# Substitutions in a nanobody against a DUF2116 family protein

The target, a DUF2116 family Zn-ribbon domain-containing protein from Sphingobacteriaceae: MERFCLDCNLPLKGRADQKFCSQHCRNNYNNDHKDPQQDPVKAINKILRKNREILKKLNPDGKTKISKQHLLATGFRFDYFTHLYQNKKGNTYHFCYEYGYLSLENEEYLLVTEYKGLMISL

The starting nanobody: QVQLQESGGGLVQAGGSLRLSCAASGHTYSIAGMGWFRQAPGKEREFVGAIRLRDGSTSYADSVKDRFTISRDNAKNTVYLEMNNLKPEDTAVYYCAAAVFDFALLTAPDDYEYWGQGTQVTVSS

Predicted starting complex, target first:
């Protein structure tokens, strides 16, 4: 009976106990099959980092309006953020690190950027 | 919370100069930009200029370009508006404002979260 690599599904040649055709396949399989419930911090951080990169790329000038549909199309996860900021008008901004978003009317979002520390260091 | 205190206003003859100061206190680490606005009686609040704290870049309204300069003193948490060649039409209450978000232009009043109480500048003929 033919045996197959657990990662790439190509036929294996060699020892009966071999599970992968290469070290690359072993590493890729182990990384893809880590149980998120065993390392939920790493899993959540991966989502937050991806959200941050999406917001950064969409908002190079620090202030951008974007449709909800466009933001969803990037794979952005609205349920994962690091913190909130509520302004005096009661508007609540969600942040993935320094990049934030605010829900607007007409299914739009305002993308914003925090910058902290320079005034303190001065 | 951030508090802003303007000073340096007063009466000056046309062609003269004034230097306004805006001292920031409180949670100043949350500020990304500082701006100056002015309001003459019966008029809307008008953008004068702003400084972006990330890189120190400045912008100005066309009506004050080349006459007004914004600078900052890092050690004192203070920004300045140096006004030269003042004209009677520069007469207004001048407001300092602080923005929480790092916007490239910072020209709209709604870009700013915190406001000072204002200082009167009067330019006589």
């Amino acid at each position: 009976m033919e045996r197959f690599c657990l990662d790439c599904n190509l036929p294996l040649k060699g020892r009966a106990d071999q599970k992968f055709c290469s070290q690359h396949c072993r590493n890729n399989y182990n990384n893809d099959h880590k149980d998120p419930q065993q390392d939920p911090v790493k899993a959540i951080n991966k989502i937050l980092r991806k959200n941050r990169e999406i917001l950064k790329k969409l908002n190079p000038d620090g202030k951008t309006k974007i449709s909800k549909q466009h933001l969803l199309a990037t794979g952005f996860r609205f349920d994962y953020f690091t913190h909130l900021y509520q302004n005096k008008k009661g508007n609540t901004y969600h942040f993935c690190y320094e990049y934030g978003y605010l829900s607007l009317e007409n299914e739009e979002y305002l993308l914003v950027t925090e910058y902290k520390g320079l005034m303190i260091s001065l | 919370q951030v508090q802003l205190q303007e000073s340096g206003g007063g009466l000056v003859q046309a062609g003269g100069s004034l230097r306004l100061s805006c001292a920031a206190s409180g949670h100043t680490y949350s500020i990304a930009g500082m701006g100056w606005f002015r309001q003459a009686p019966g008029k809307e609040r008008e953008f004068v200029g702003a400084i972006r704290l990330r890189d120190g870049s400045t912008s100005y309204a066309d009506s004050v370009k080349d006459r007004f300069t914004i600078s900052r003193d890092n050690a004192k948490n203070t920004v300045y508006l140096e006004m030269n060649n003042l004209k009677p039409e520069d007469t207004a209450v001048y407001y300092c404002a602080a923005a929480v978000f790092d916007f490239a232009l910072l020209t709209a009043p709604d870009d700013y979260e915190y406001w000072g109480q204002g200082t009167q500048v009067t330019v006589s003929s």

The site centers on target strand residues Y85, N87, Y93, F95, V112 and T113, bordered by loops carrying D61, G62, K63, K88 and Y115. The binder reaches it mainly through its CDR3 loop. Numbering is sequential along each chain, rather than by an antibody scheme, and every substitution is in the binder. The structures are modeled, so every effect on binding is a prediction, not a measurement.

## Round 1: A32P + F101L

A32 in CDR1 grazes target Y115, while F101 in CDR3 nestles among target Y85, Y93, F95, V112 and T113. Would A32P + F101L be a step backward?

Yes, predicted binding worsens sharply, and no reliable pose emerges. Leucine may underfill the aromatic pocket, and proline may distort CDR1.

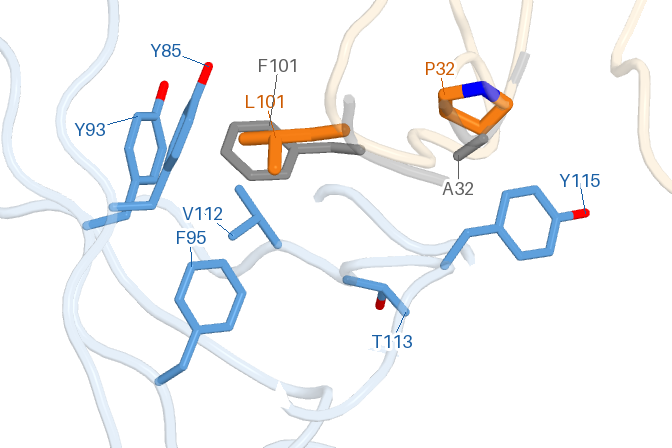
A32P + F101L near target Y85, Y93 and Y115, with old side chains gray, new ones orange and target residues blue. These views use one predicted model apiece and draw its polar contacts as dashes; a bond that most other predictions lack is treated as absent in the text.

## Round 2: A32T + F101L

The same pocket substitution now comes with threonine beside target Y115. Does A32T + F101L improve binding, or is it a liability?

It's a predicted liability, again with an uncertain pose. Suspicion falls on the shared F101L, although position 32 changes both times.

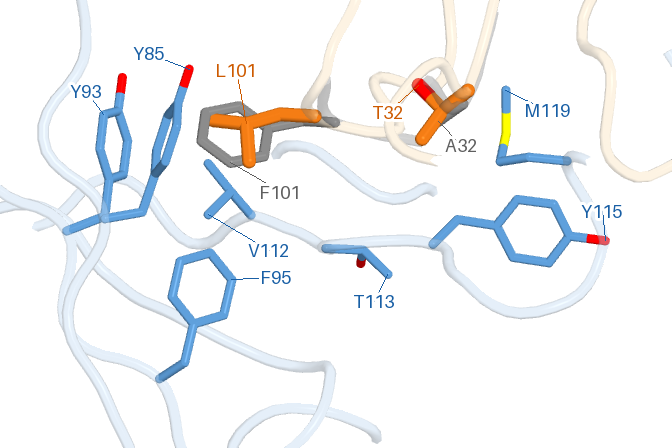
A32T + F101L near target Y85, Y93, F95 and Y115.

## Round 3: Y29N + V100I

Y29 in CDR1 forms a backbone hydrogen bond with target G117, and V100 in CDR3 rests against target Y85. If we introduce Y29N + V100I, does binding go down?

No, it is predicted to hold steady. I100 keeps the packing, N29 brushes target K116, and binder E113 loses its hydrogen bonds. Isoleucine plausibly serves as another branched hydrophobe.

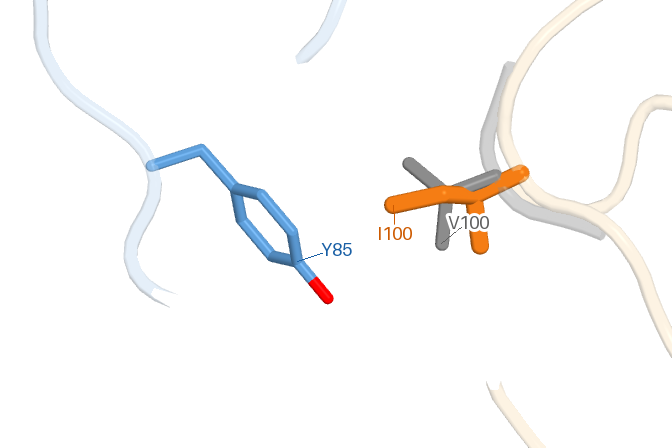
V100I beside target Y85.

## Round 4: R54W + F101H

R54 in CDR2 lies against target Y115, and F101 fills the pocket. Which binds more strongly, R54W + F101H or the running best?

The running best, by a wide predicted margin. The variant has no dependable pose. Histidine may be too polar for the pocket, though tryptophan's bulk could also matter.

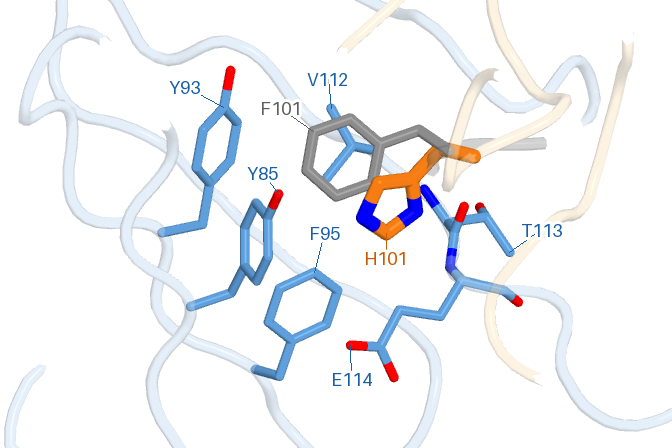
F101H, laid onto the earlier design's pose, among target Y85, Y93 and F95.

## Round 5: D102N + A104K

In CDR3, D102 and A104 form backbone hydrogen bonds with target T113 and D61, respectively. Should we expect D102N + A104K to improve the binder?

No, expect a decline. Both bonds survive and K104 adds a salt bridge to target D61, but N102 loses aspartate's packing against target Y115. That loss may outweigh the new charge pair.

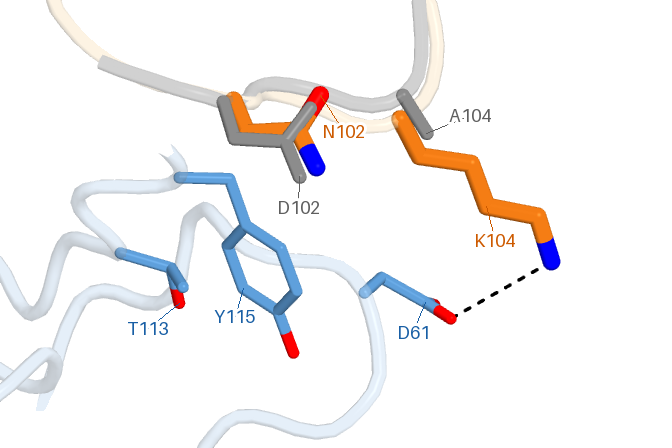
D102N + A104K near target D61, T113 and Y115.

## Round 6: L53W + E113D

L53 in CDR2 contacts target M119. E113 in CDR3 hydrogen-bonds to target Y85 and the backbone of target K88. Is L53W + E113D enhancing, neutral or detrimental for affinity?

Detrimental, by prediction, with no trustworthy pose. Aspartate keeps the charge but may be too short for those bonds.

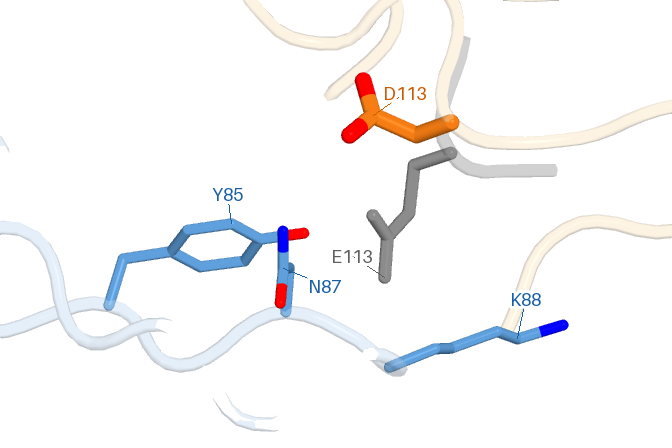
E113D near target Y85, N87 and K88.

## Round 7: S30R + F103I

S30 in CDR1 skims target Y115, and F103 in CDR3 covers target G62, K63 and V112. Would S30R + F103I be a step backward?

No, it is a predicted step forward and becomes the running best. R30 reaches target Y85, while I103 keeps only target K63. Arginine's reach or isoleucine's more compact shape could be responsible.

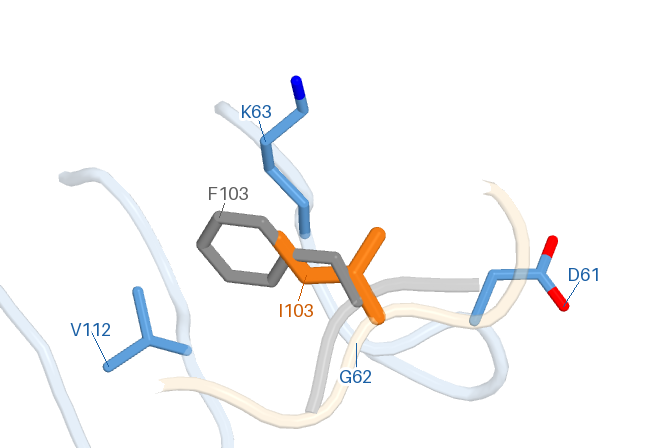
F103I near target G62, K63 and V112.

## Round 8: F101L + E113D

F101 occupies the pocket, and E113 links target Y85 and K88. Does F101L + E113D improve binding, or is it a liability?

It's a severe liability in the model, leaving the pose unresolved. Shrinking both side chains probably loosens two anchors at once.

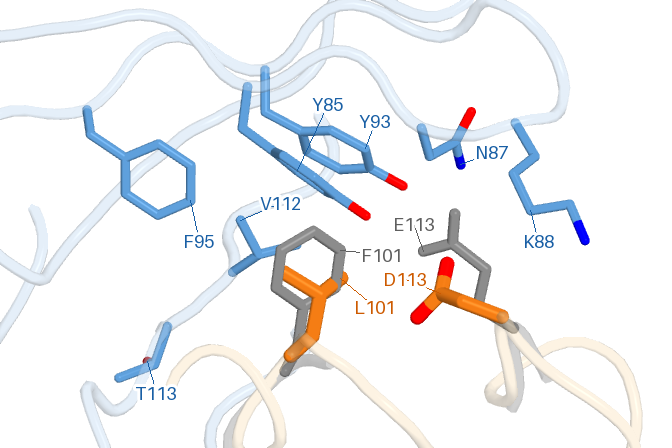
F101L + E113D near target Y85, K88, Y93 and F95.

## Round 9: Y29V + R54V

Y29 now grazes target Y115, and R54 leans on it. If we introduce Y29V + R54V, does binding go down?

No, computed binding stays about level. Each valine keeps its predecessor's contact, although binder D102 loses packing against target T113 and Y115. Neither original side chain seems essential.

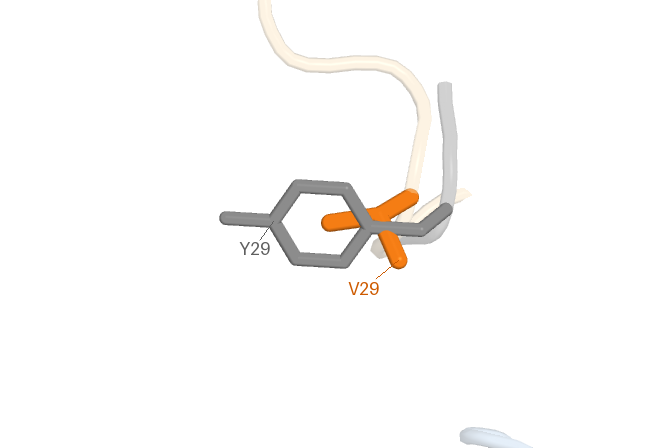
Y29V, with no target residue close enough to draw.

## Round 10: Y29W + V100N

Y29 lightly touches target Y115, and V100 sits against target Y85. Which binds more strongly, Y29W + V100N or the running best?

The running best is predicted to be stronger. W29 skims target Y115, K116 and G117, and N100 hydrogen-bonds to target Y85. That bond may not repay the lost hydrophobic packing.

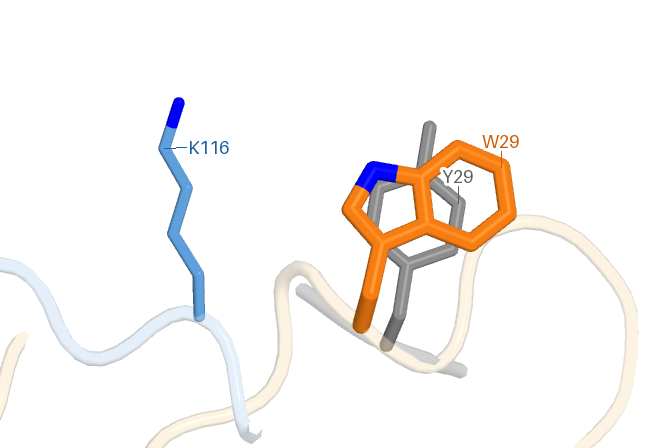
Y29W beside target K116.

## Round 11: L53K + V100A

L53 now only brushes target Y115, while V100 meets target Y85. Should we expect L53K + V100A to improve the binder?

No, expect weaker binding. K53 settles against target Y115, but A100 scarcely reaches target Y85. Binder Y114 gains a hydrogen bond to that tyrosine, while binder E113 releases target K88. Alanine may be too small to support this patch.

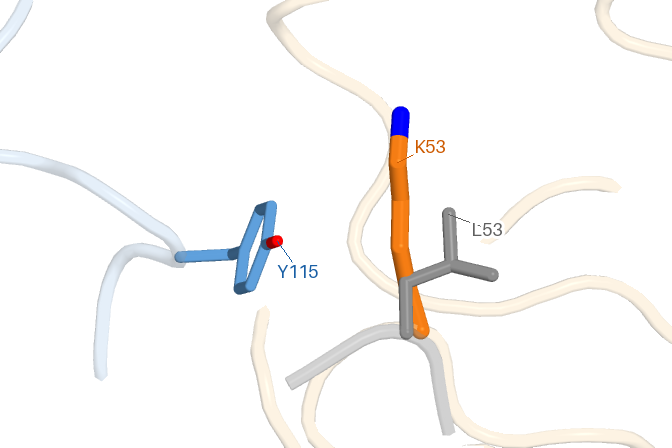
L53K beside target Y115.

## Round 12: L53W + A104K

L53 grazes target Y115, and A104 holds target D61 through packing and a backbone hydrogen bond. Is L53W + A104K enhancing, neutral or detrimental?

Enhancing, in the model, and this becomes the running best. W53 lies against target Y115, while K104 keeps alanine's contacts without a salt bridge. Aromatic packing may explain the gain, though neither substitution is isolated. Both appear in earlier losing pairs, so partners or background seem to matter.

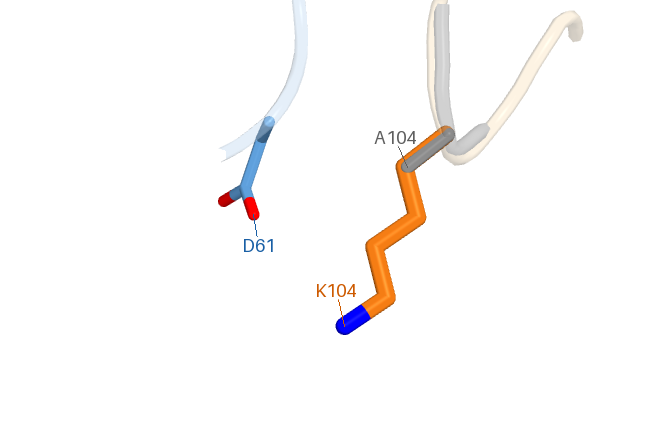
A104K beside target D61.

## Round 13: I103F + E113D

I103 touches target K63, and E113 engages target Y85, N87 and K88. Would I103F + E113D be a step backward?

Yes, predicted binding worsens greatly. F103 regains target G62 and V112, but D113 lacks glutamate's hydrogen bonds, and binder F101 loses target T113. Glutamate's extra length again appears important.

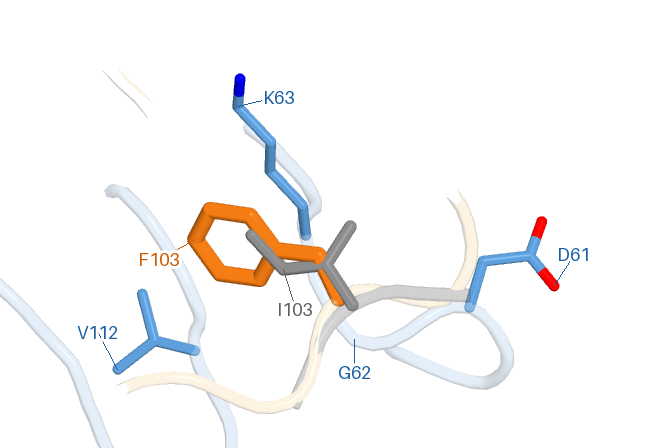
I103F near target G62, K63 and V112.

## Round 14: R54L + D111Y

R54 contacts target Y115, and D111 in CDR3 forms a salt bridge with target K63. Does R54L + D111Y improve binding, or is it a liability?

It's a major predicted liability. Both replacements rest against the same partners, and binder A32 gains packing against target Y115, but the salt bridge is gone. Since position 54 tolerates valine, losing D111's charge is the likelier cause.

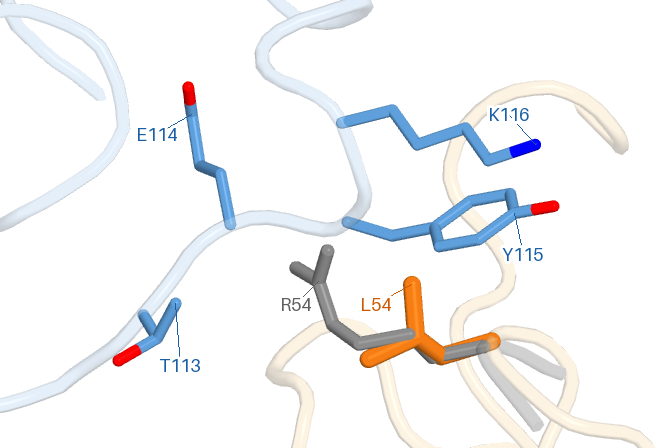
R54L near target E114, Y115 and K116.

## Round 15: I103F + L106Y

I103 meets target K63, while L106 in CDR3 has no consistent target contact. If we introduce I103F + L106Y, does binding go down?

Yes, it is predicted to drop. F103 touches target G62 and K63, Y106 finds no stable partner, and binder A32 settles against target Y115. These contacts don't explain the decline.

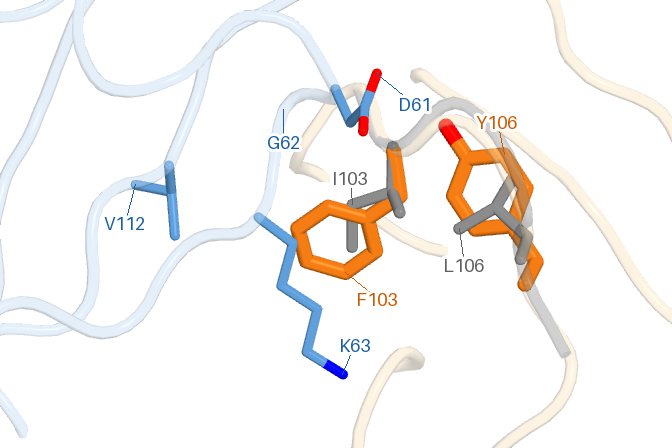
I103F + L106Y with target G62, K63 and V112.

## Round 16: F101L + Y114N

F101 fills the pocket, and Y114 in CDR3 lies along target K88. Which binds more strongly, F101L + Y114N or the running best?

The prediction favors the running best. L101 retains only target Y93 and V112. N114 hardly reaches target K88, which binder E113 also releases. The lost packing probably outweighs a salt bridge gained between binder D110 and target K89.

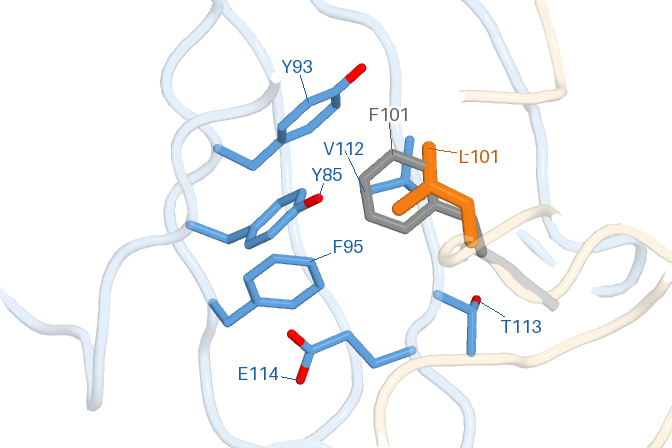
F101L among target Y85, Y93, F95 and V112.

## Round 17: R30I + W53F

R30 now just skims target Y85, and W53 rests on target Y115. Should we expect R30I + W53F to improve the binder?

No, expect no meaningful change, so the running best stays. Both contacts persist, and binder A32 adds packing against target Y115. A smaller ring seems sufficient at 53, and the charge at 30 dispensable.

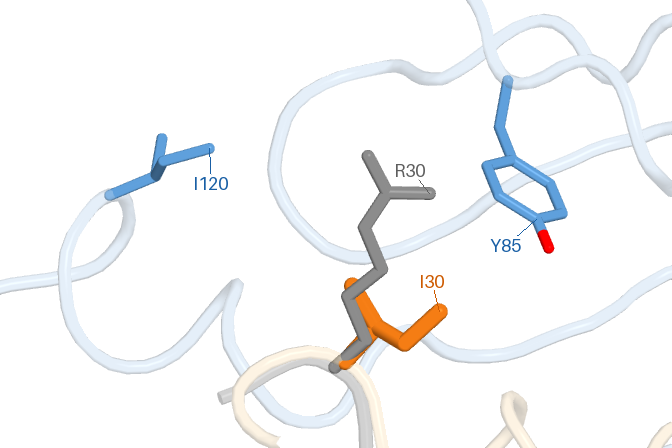
R30I near target Y85 and I120.

## Round 18: I103K + Y114Q

I103 and Y114 lie against target K63 and K88, respectively. Is I103K + Y114Q enhancing, neutral or detrimental?

Strongly detrimental, by prediction. K103 still meets target K63, while Q114 hydrogen-bonds to target K88, which binder Q1 now touches. Binder E113 loses its hydrogen bonds and its packing against target N87. That disruption, or repulsion between the touching lysines, could explain the result.

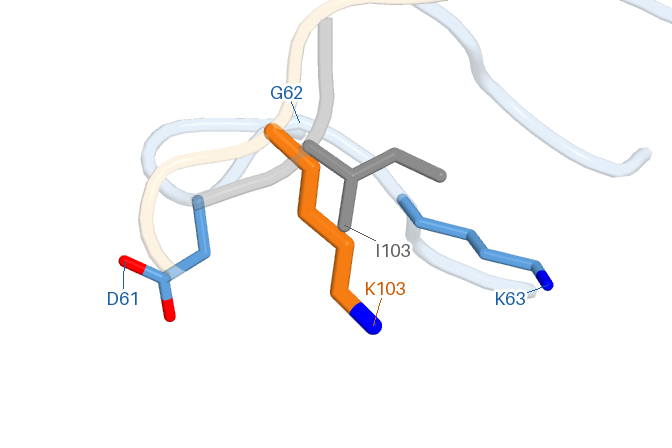
I103K near target D61, G62 and K63.

## The final design

The overall best comes from round 12 and carries S30R + L53W + F103I + A104K. It is predicted to bind far better than the start, with a confidently modeled interface.

Its sequence: QVQLQESGGGLVQAGGSLRLSCAASGHTYRIAGMGWFRQAPGKEREFVGAIRWRDGSTSYADSVKDRFTISRDNAKNTVYLEMNNLKPEDTAVYYCAAAVFDIKLLTAPDDYEYWGQGTQVTVSS

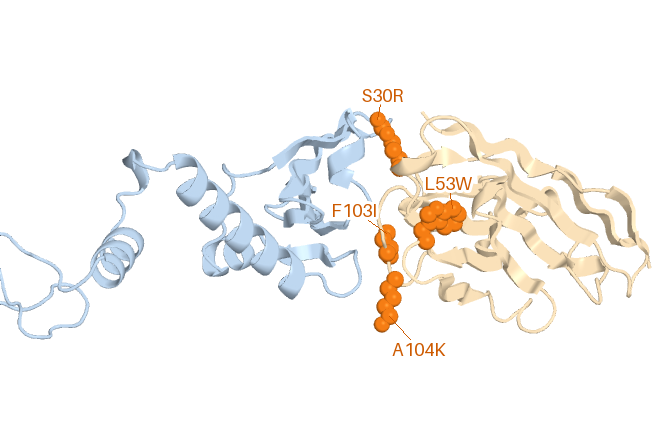
The final complex, with the target pale blue, the binder pale orange and side chains that differ from the start as orange spheres.

## What this target wants

The substitutions come in pairs, so individual preferences are inferences. The predictions favor a CDR3 with F101 in the target's aromatic pocket, a branched hydrophobe at 100 against target Y85, and backbone hydrogen bonds from 102 and 104 to target T113 and D61. They favor binder I103 and acidic D111 beside target K63, and binder E113 and Y114 around target K88. In CDR2, an aromatic ring at 53 suits target Y115, while binder positions 29, 30 and 54 look more tolerant.

They disfavor a smaller or polar residue at 101, alanine or asparagine at 100, phenylalanine or lysine at 103, losing the acid at 102 or 111, shortening E113, and trading the ring of Y114 for an amide.